# Reading a minibinder's interface with ClpS

The starting design is an 80-residue minibinder that lays two helices against ClpS, the ATP-dependent Clp protease adapter protein from Alphaproteobacteria. All structures and outcomes here are computed, and none rests on a binding measurement.

Target: MRRINTIMQGKTNGGNGPESGTVVVTRTQPKTRKPSLYRVLLLNDDYTPMEFVVHVLQRFFQKNLDDATRIMLHVHNHGVGECGVFTYEVAETKVSQVMDFARQNQHPLQCVMEKK

Starting binder: SESEEETIEEYQEFLKFLRKNAKKISEEGIELVEKIIEIIKEKAKKTKNKKFRKKLIKIINQFEKLLKKLKKRVAKRKAQ

Folding the sequences together gives this model.
């Protein structure tokens, strides 16, 4: 059953809002819109050294050494491995950075992105 | 635990990879292996699980034995 003002009063008690001192603002994600996410992937090849792949994962995807090594082995064993998930613009930047870095170091490493 | 067993399997896969690719391993690759050994040693020190620690110690020994062989291979290539 609905009631105007309900059975309770609409007045808040003291201690809320600005009078409480520090205000923490929590922002929620907009309900009407979510950005699409993209996987950034490395492809296996027979020429790129393992330590270069590990270095790429640490430098561009902030993986620690243990995780970077695990992902490198996954790429080797399965032909492809996920490096991270990002919004479109960030994923595109990561792909470009990795591709440029690999070619500057004369490695054929391929990096691609796909919609999640 | 399942996570600990996956960790052991992943290190064993790395050992397998290194053995298979021993001829291609560079000085920089050796440095990577040395850093991984230190990580495994830290895990062995920190874990409360005695069975997991024992498995990690066995893996450390396997890595250190392999590392000696890899260093000899690299030294031979440089001497040529």
């Amino acid at each position: 059953m609905r009631r105007i003002n309900t059975i309770m009063q609409g007045k808040t008690n003291g201690g809320n809002g600005p009078e409480s001192g520090t205000v923490v603002v929590t922002r929620t994600q907009p309900k009407t819109r979510k950005p699409s996410l993209y996987r950034v992937l490395l492809l296996n090849d027979d020429y790129t050294p393992m330590e270069f792949v590990v270095h790429v994962l640490q430098r561009f995807f902030q993986k620690n050494l243990d995780d970077a090594t695990r992902i490198m082995l996954h790429v080797h064993n399965h032909g492809v491995g996920e490096c991270g998930v990002f919004t479109y613009e960030v994923a595109e930047t990561k792909v470009s950075q990795v591709m440029d870095f690999a070619r500057q170091n004369q490695h054929p490493l391929q990096c691609v992105m796909e919609k999640k | 635990s399942e996570s600990e067993e996956e960790t052991i399997e992943e290190y064993q896969e790395f050992l397998k990879f290194l053995r298979k690719n021993a001829k291609k391993i560079s000085e920089e690759g050796i440095e990577l292996v040395e850093k991984i050994i230190e990580i495994i040693k830290e895990k062995a020190k920190k874990t409360k699980n005695k069975k997991f620690r024992k498995k990690l110690i066995k893996i450390i020994n396997q890595f250190e034995k392999l590392l000696k062989k890899l260093k000899k291979r690299v030294a031979k290539r440089k001497a040529q």

On the binder's first helix, F14, F17 and L18 gather around target M50, with the phenylalanines also reaching L73. The second helix sets L32, K35, I36 and I39 against target L65. Binder Y11 and K43 make polar contacts with target D66, and S26, in the connecting loop, makes one with target E51.

Every change is to the binder, and each variant is built from and compared with the running best, initially this design.

## E13A+F17Y

Problem: E13 grazes target L73 and N77, while F17 rests on M50, M72, L73 and H76. What does E13A+F17Y do?

Solution: The predicted effect is strongly negative. Y17 keeps only M50 and H76, and A13 just brushes N77. Thinner coverage of target L73 may matter, but neither change can be singled out.

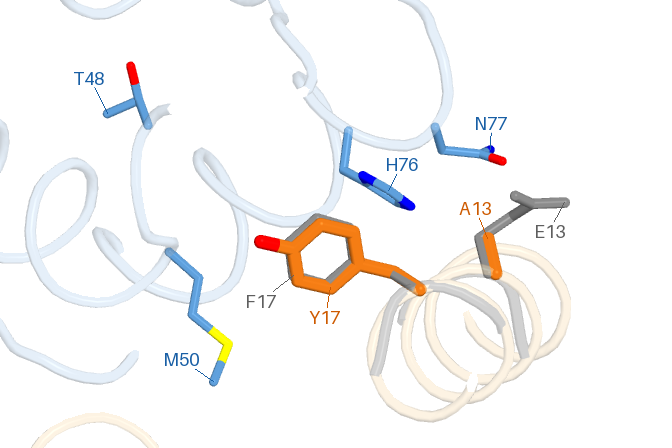
F17Y and E13A near target M50, H76 and N77, with the old binder overlaid on the new pose (old side chains gray, new orange, target residues blue). Here and below, any dashes link polar atoms that lie close in one sampled model; the discussion ignores those that don't recur across predictions.

## F14S+I39R

Problem: F14 contacts target M50, T69 and L73, and I39 contacts L65. How does F14S+I39R fare?

Solution: A large negative effect is predicted, with no reliable placement of the binder. Two hydrophobic contacts give way to polar side chains, and either loss could be responsible.

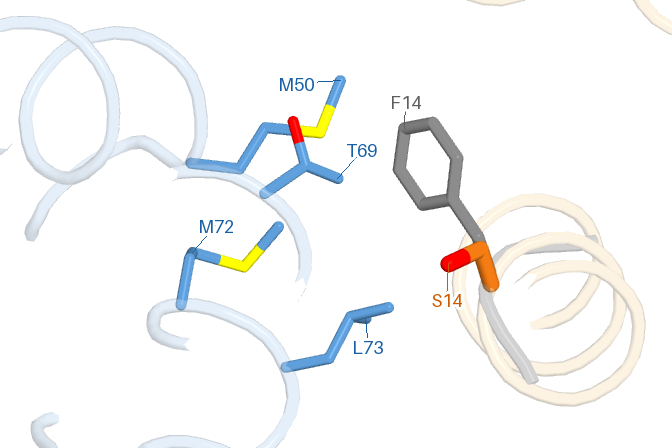
F14S, overlaid on the earlier pose, with target M50, T69, M72 and L73.

## K24L

Problem: K24 only skims target D46. Does K24L matter?

Solution: Its predicted effect is negative. L24 finds no lasting target contact. Lysine may offer a loose attraction to the aspartate that leucine cannot.

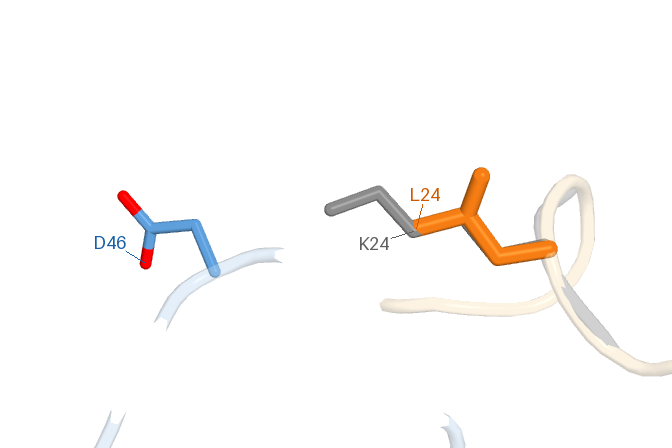
K24L beside target D46.

## F17Y+L18F

Problem: F17 covers target M50, M72, L73 and H76, and L18 also leans on M50. What follows from F17Y+L18F?

Solution: The predicted effect is heavily negative, and the binder's position becomes uncertain. Enlarging both neighbours plausibly crowds the space around M50.

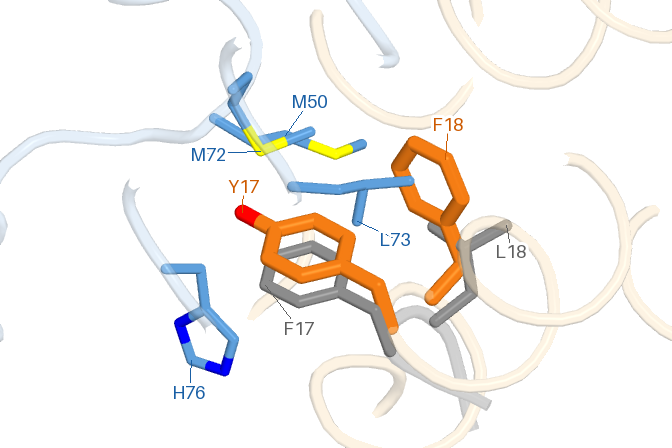
F17Y and L18F, overlaid on the earlier pose, with target M50, M72, L73 and H76.

## K43Y

Problem: K43 forms a salt bridge with target D66. What happens with K43Y?

Solution: This change has a strongly negative predicted effect and yields no dependable pose. Tyrosine removes the charge and adds a bulky ring, and either might unsettle this edge of the site.

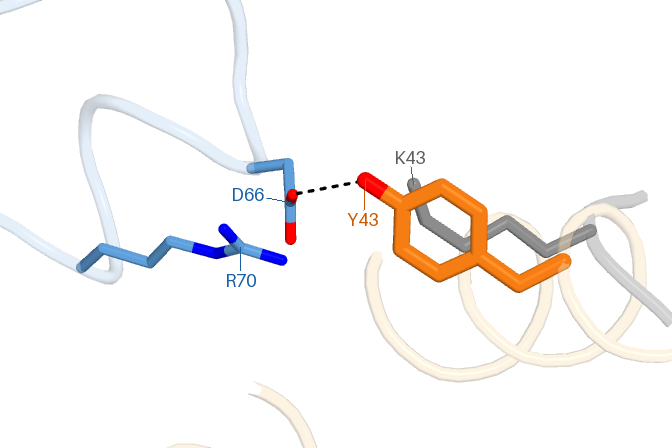
K43Y near target D66 and R70.

## F17Y+I39V

Problem: F17 sits on target M50, M72, L73 and H76, and I39 on L65. Where does F17Y+I39V leave the design?

Solution: The predicted effect is about neutral, so the running best stays. Y17 loses M72, V39 only grazes L65 and D66, and binder K35 leaves L65. A new salt bridge from binder E10 to target R70 may offset these losses.

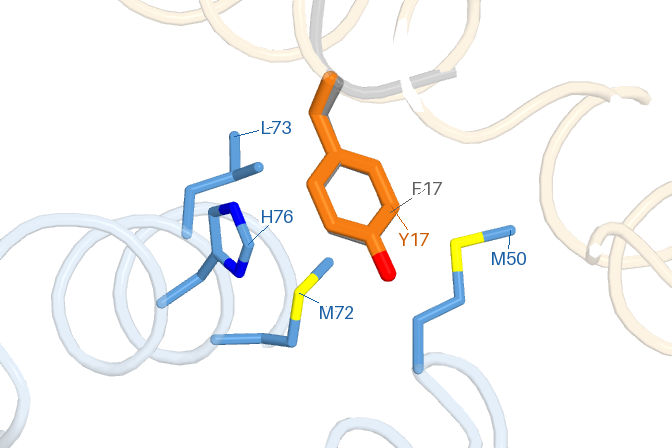
F17Y with target M50, M72, L73 and H76.

## F17L+K24L

Problem: F17 spans target M50, M72, L73 and H76, while K24 brushes D46. What comes of F17L+K24L?

Solution: The prediction is a large negative effect. L17 misses L73, and L24 barely reaches E51. Binder Y11 also loses D66, and I25 loses M50. Since K24L is unfavorable alone, the smaller side chain at 17 cannot take all the blame.

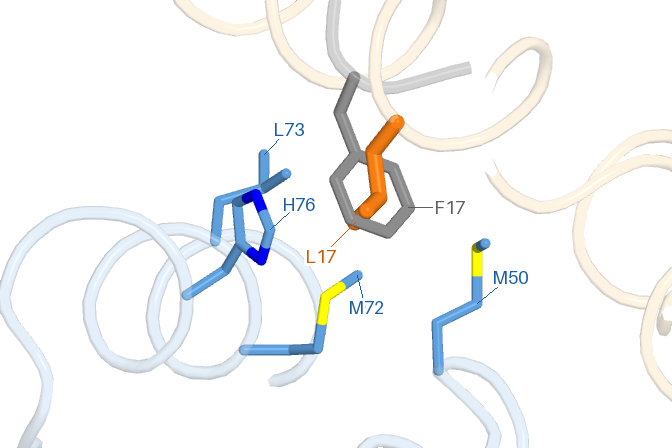
F17L with target M50, M72, L73 and H76.

## E28G

Problem: E28 lies against target E51, acid beside acid. What does E28G bring?

Solution: The predicted effect is positive, and this variant becomes the running best. G28 hardly touches E51, but the backbone of binder G29 now hydrogen-bonds to it. Removing the side chain probably relieves repulsion and lets the backbone approach.

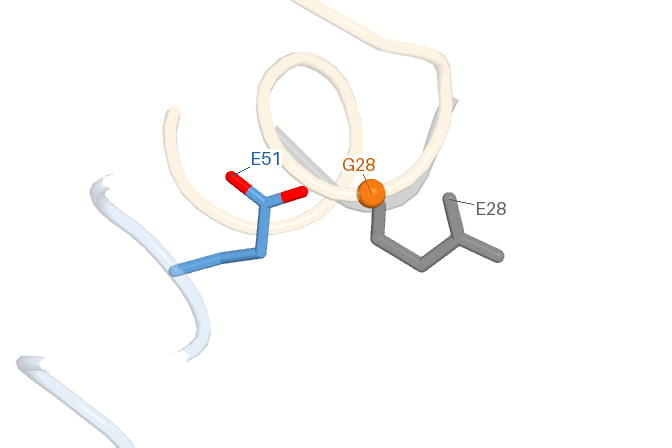
E28G beside target E51.

## V33I+K35I

Problem: V33 lightly touches target M50, and K35 rests on L65. How does V33I+K35I compare?

Solution: Its predicted effect is sharply negative, with no trustworthy pose. Isoleucine seems a natural partner for these nonpolar residues, and the contacts do not explain the result.

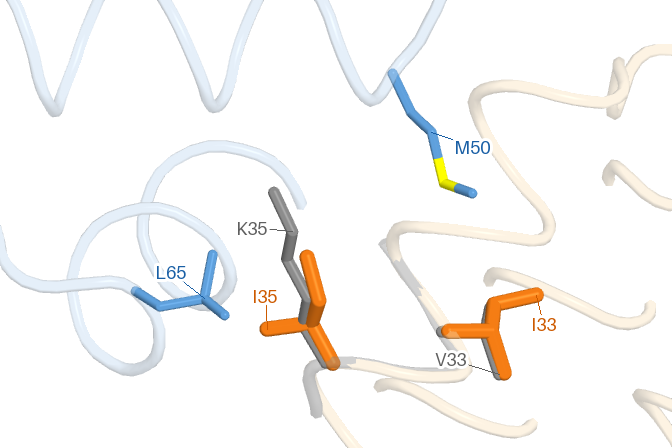
K35I and V33I, overlaid on the earlier pose, with target M50 and L65.

## F17Y

Problem: F17 still meets target M50, M72, L73 and H76. What does F17Y do alone?

Solution: A negative effect is predicted. Y17 loses M72, and the bond from binder G29 to target E51 disappears, although I36 gains T69. The hydroxyl may fit poorly in this largely nonpolar spot, a cost that the neutral F17Y+I39V result suggests depends on context.

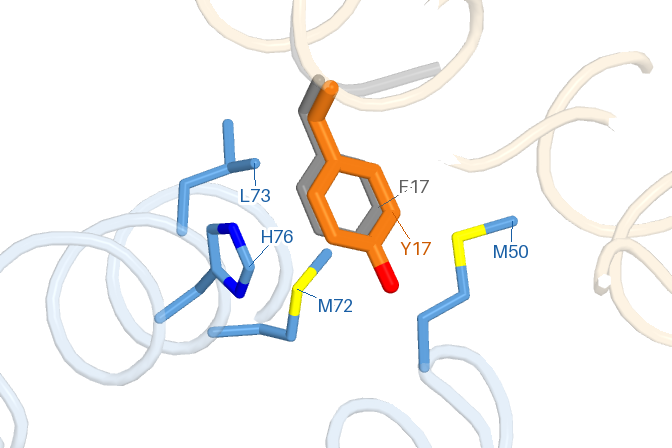
F17Y with target M50, M72, L73 and H76.

## E13K+G29F

Problem: E13 skims target L73 and N77, and G29 bonds to E51 through its backbone. What is the result of E13K+G29F?

Solution: The predicted effect is very negative, and the complex cannot be modelled with confidence. A ring at 29 could block the backbone's close approach, though the charge reversal at 13 may contribute.

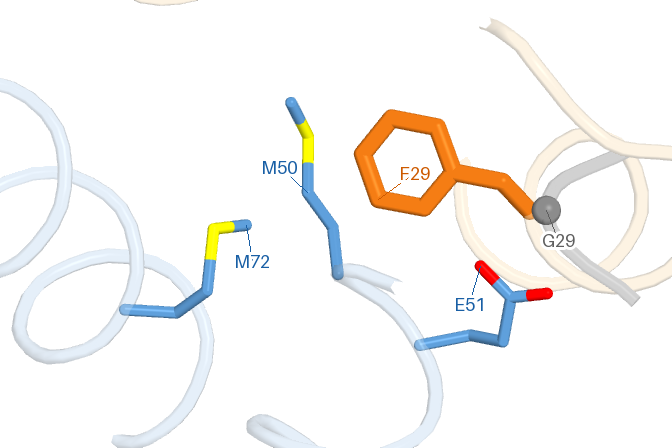
G29F near target M50, E51 and M72.

## F17W

Problem: F17 touches target M50, M72, L73 and H76. How does the larger ring of F17W fare?

Solution: Here the predicted effect is strongly negative. W17 retains M50 and H76 but loses M72 and L73. Together with the tyrosine and leucine variants, this suggests that phenylalanine's shape matters more than sheer bulk.

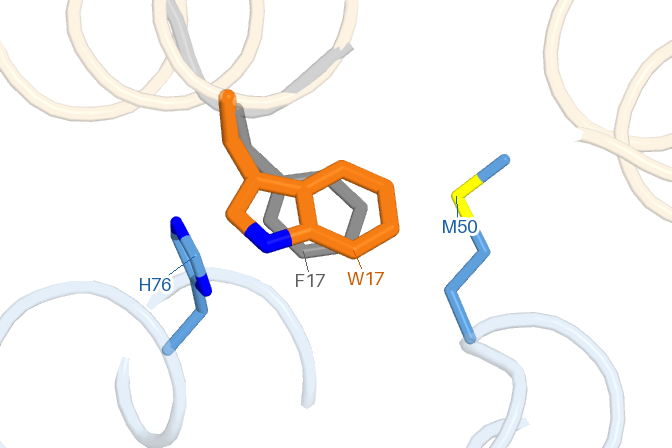
F17W with target M50 and H76, the old binder overlaid on the new pose.

## Y11F+I36L

Problem: Y11 rests on target D66 and hydrogen-bonds to it, while I36 contacts L65. What does Y11F+I36L do?

Solution: A large negative effect is predicted, and the binder has no well-defined placement. Phenylalanine lacks the hydroxyl suited to D66, and leucine branches differently from isoleucine. Either could be the cause.

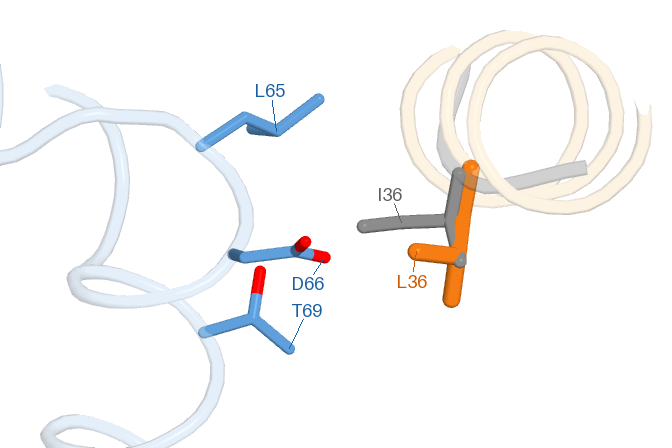
I36L, overlaid on the earlier pose, with target L65, D66 and T69.

## T7K+E10L

Problem: T7 has no stable target contact, and E10 lies against target R70. What follows from T7K+E10L?

Solution: The pair has a positive predicted effect and joins E28G in the running best. L10 contacts D66, T69 and R70, and K7 grazes D66, although binder L32 leaves L65. Leucine probably covers the nonpolar parts of those side chains while lysine complements the acid, but their shares cannot be separated.

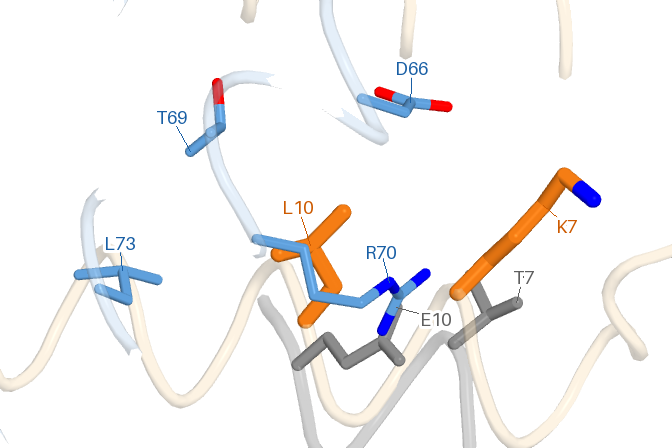
E10L and T7K with target D66, T69, R70 and L73.

## S26N

Problem: S26 hydrogen-bonds to target E51. Does S26N make a difference?

Solution: The predicted effect is roughly nil, and the change is not kept. N26 makes no steady contact, so the serine's bond appears dispensable, perhaps because binder G29 also engages E51.

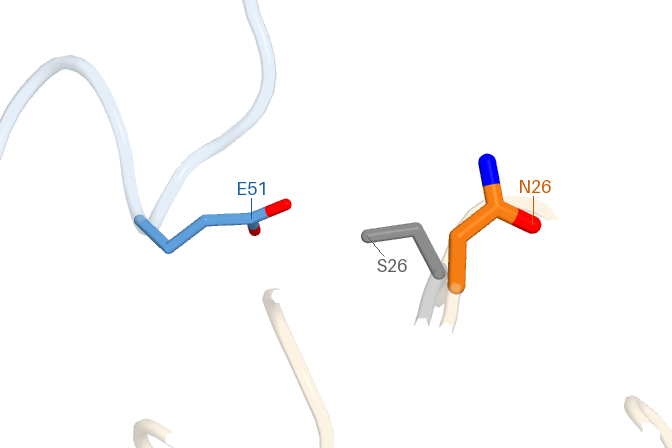
S26N beside target E51.

## L10K+G28Y

Problem: L10 lies across target D66, T69 and R70, and G28 scarcely touches E51. How does L10K+G28Y compare?

Solution: The predicted effect is strongly negative, leaving the pose uncertain. Lysine would bring positive charge near R70, and tyrosine would refill the space beside E51. Either may be disruptive.

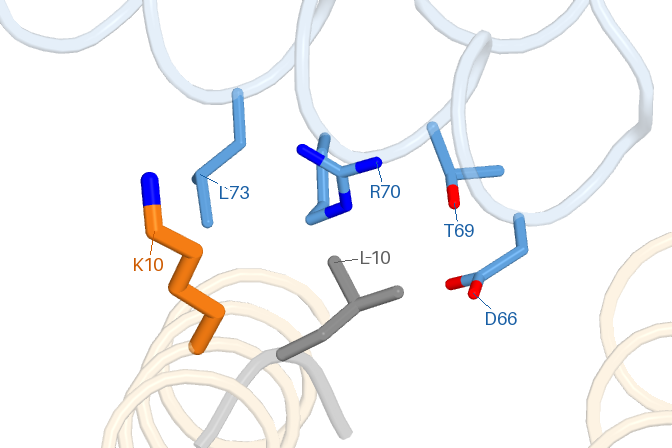
L10K with target D66, T69, R70 and L73.

## K43N

Problem: K43 still forms its salt bridge with target D66. What happens with K43N?

Solution: Essentially no effect is predicted, and the running best keeps K43. N43 loses contact, but binder K7 forms a salt bridge with D66. This backup, absent when K43Y was tried, may explain the difference, as may asparagine's smaller size.

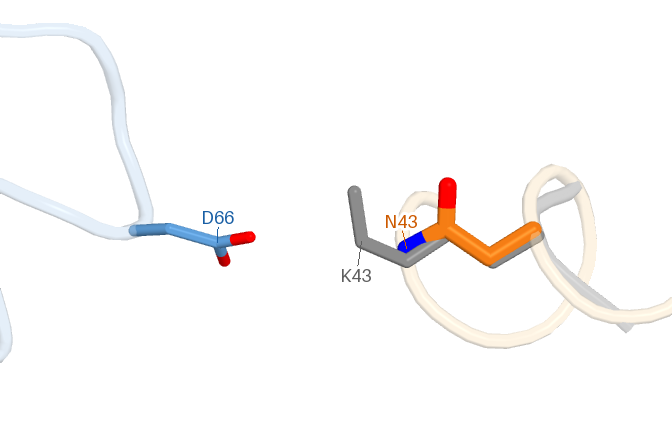
K43N beside target D66.

## F14Q

Problem: F14 now contacts target M50, T69, M72 and L73. What does F14Q do?

Solution: The predicted effect is large and negative. Q14 keeps only T69, while binder L10 loses T69 and I39 loses L65. Consistent with the serine variant, a polar side chain seems unable to replace the ring at this hydrophobic centre.

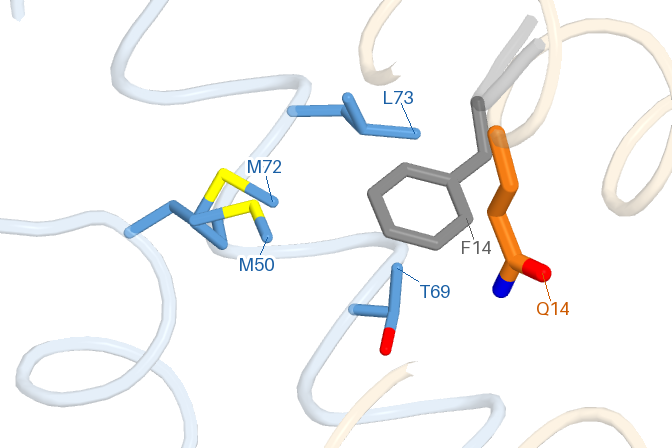
F14Q with target M50, T69, M72 and L73.

## The final design and the target's preferences

The best design overall carries T7K+E10L+E28G. The combined predicted effect relative to the start is strongly positive, and the interface is modelled with confidence.

Final binder: SESEEEKIELYQEFLKFLRKNAKKISEGGIELVEKIIEIIKEKAKKTKNKKFRKKLIKIINQFEKLLKKLKKRVAKRKAQ

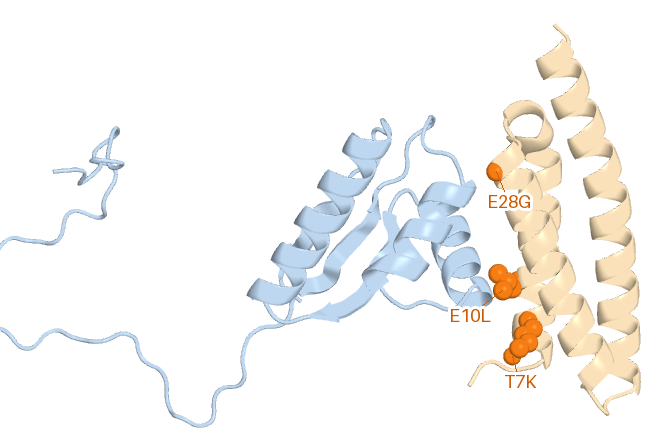
The final complex, with the target pale blue, the binder pale orange and the side chains that differ from the start as orange spheres.

The predictions favor phenylalanines at binder positions 14 and 17, covering target M50, M72 and L73. L18, I25 and L32 complete the surroundings of M50, while I36 and I39 meet L65, though these aliphatic residues are not tested singly.

Around target D66, the favored arrangement has a hydrogen-bonding tyrosine at binder position 11, leucine at 10 and a lysine within reach, from 43 or apparently from 7. Near target E51, it has glycines at 28 and 29, which let the backbone make a hydrogen bond. Lysine is preferred to leucine at 24, near target D46.

The predictions argue against a polar side chain at 14, a larger ring at 17, tyrosine at 43 and an acid facing E51. Less certainly, because the evidence comes from paired changes, they also discourage bulk at 28 or 29.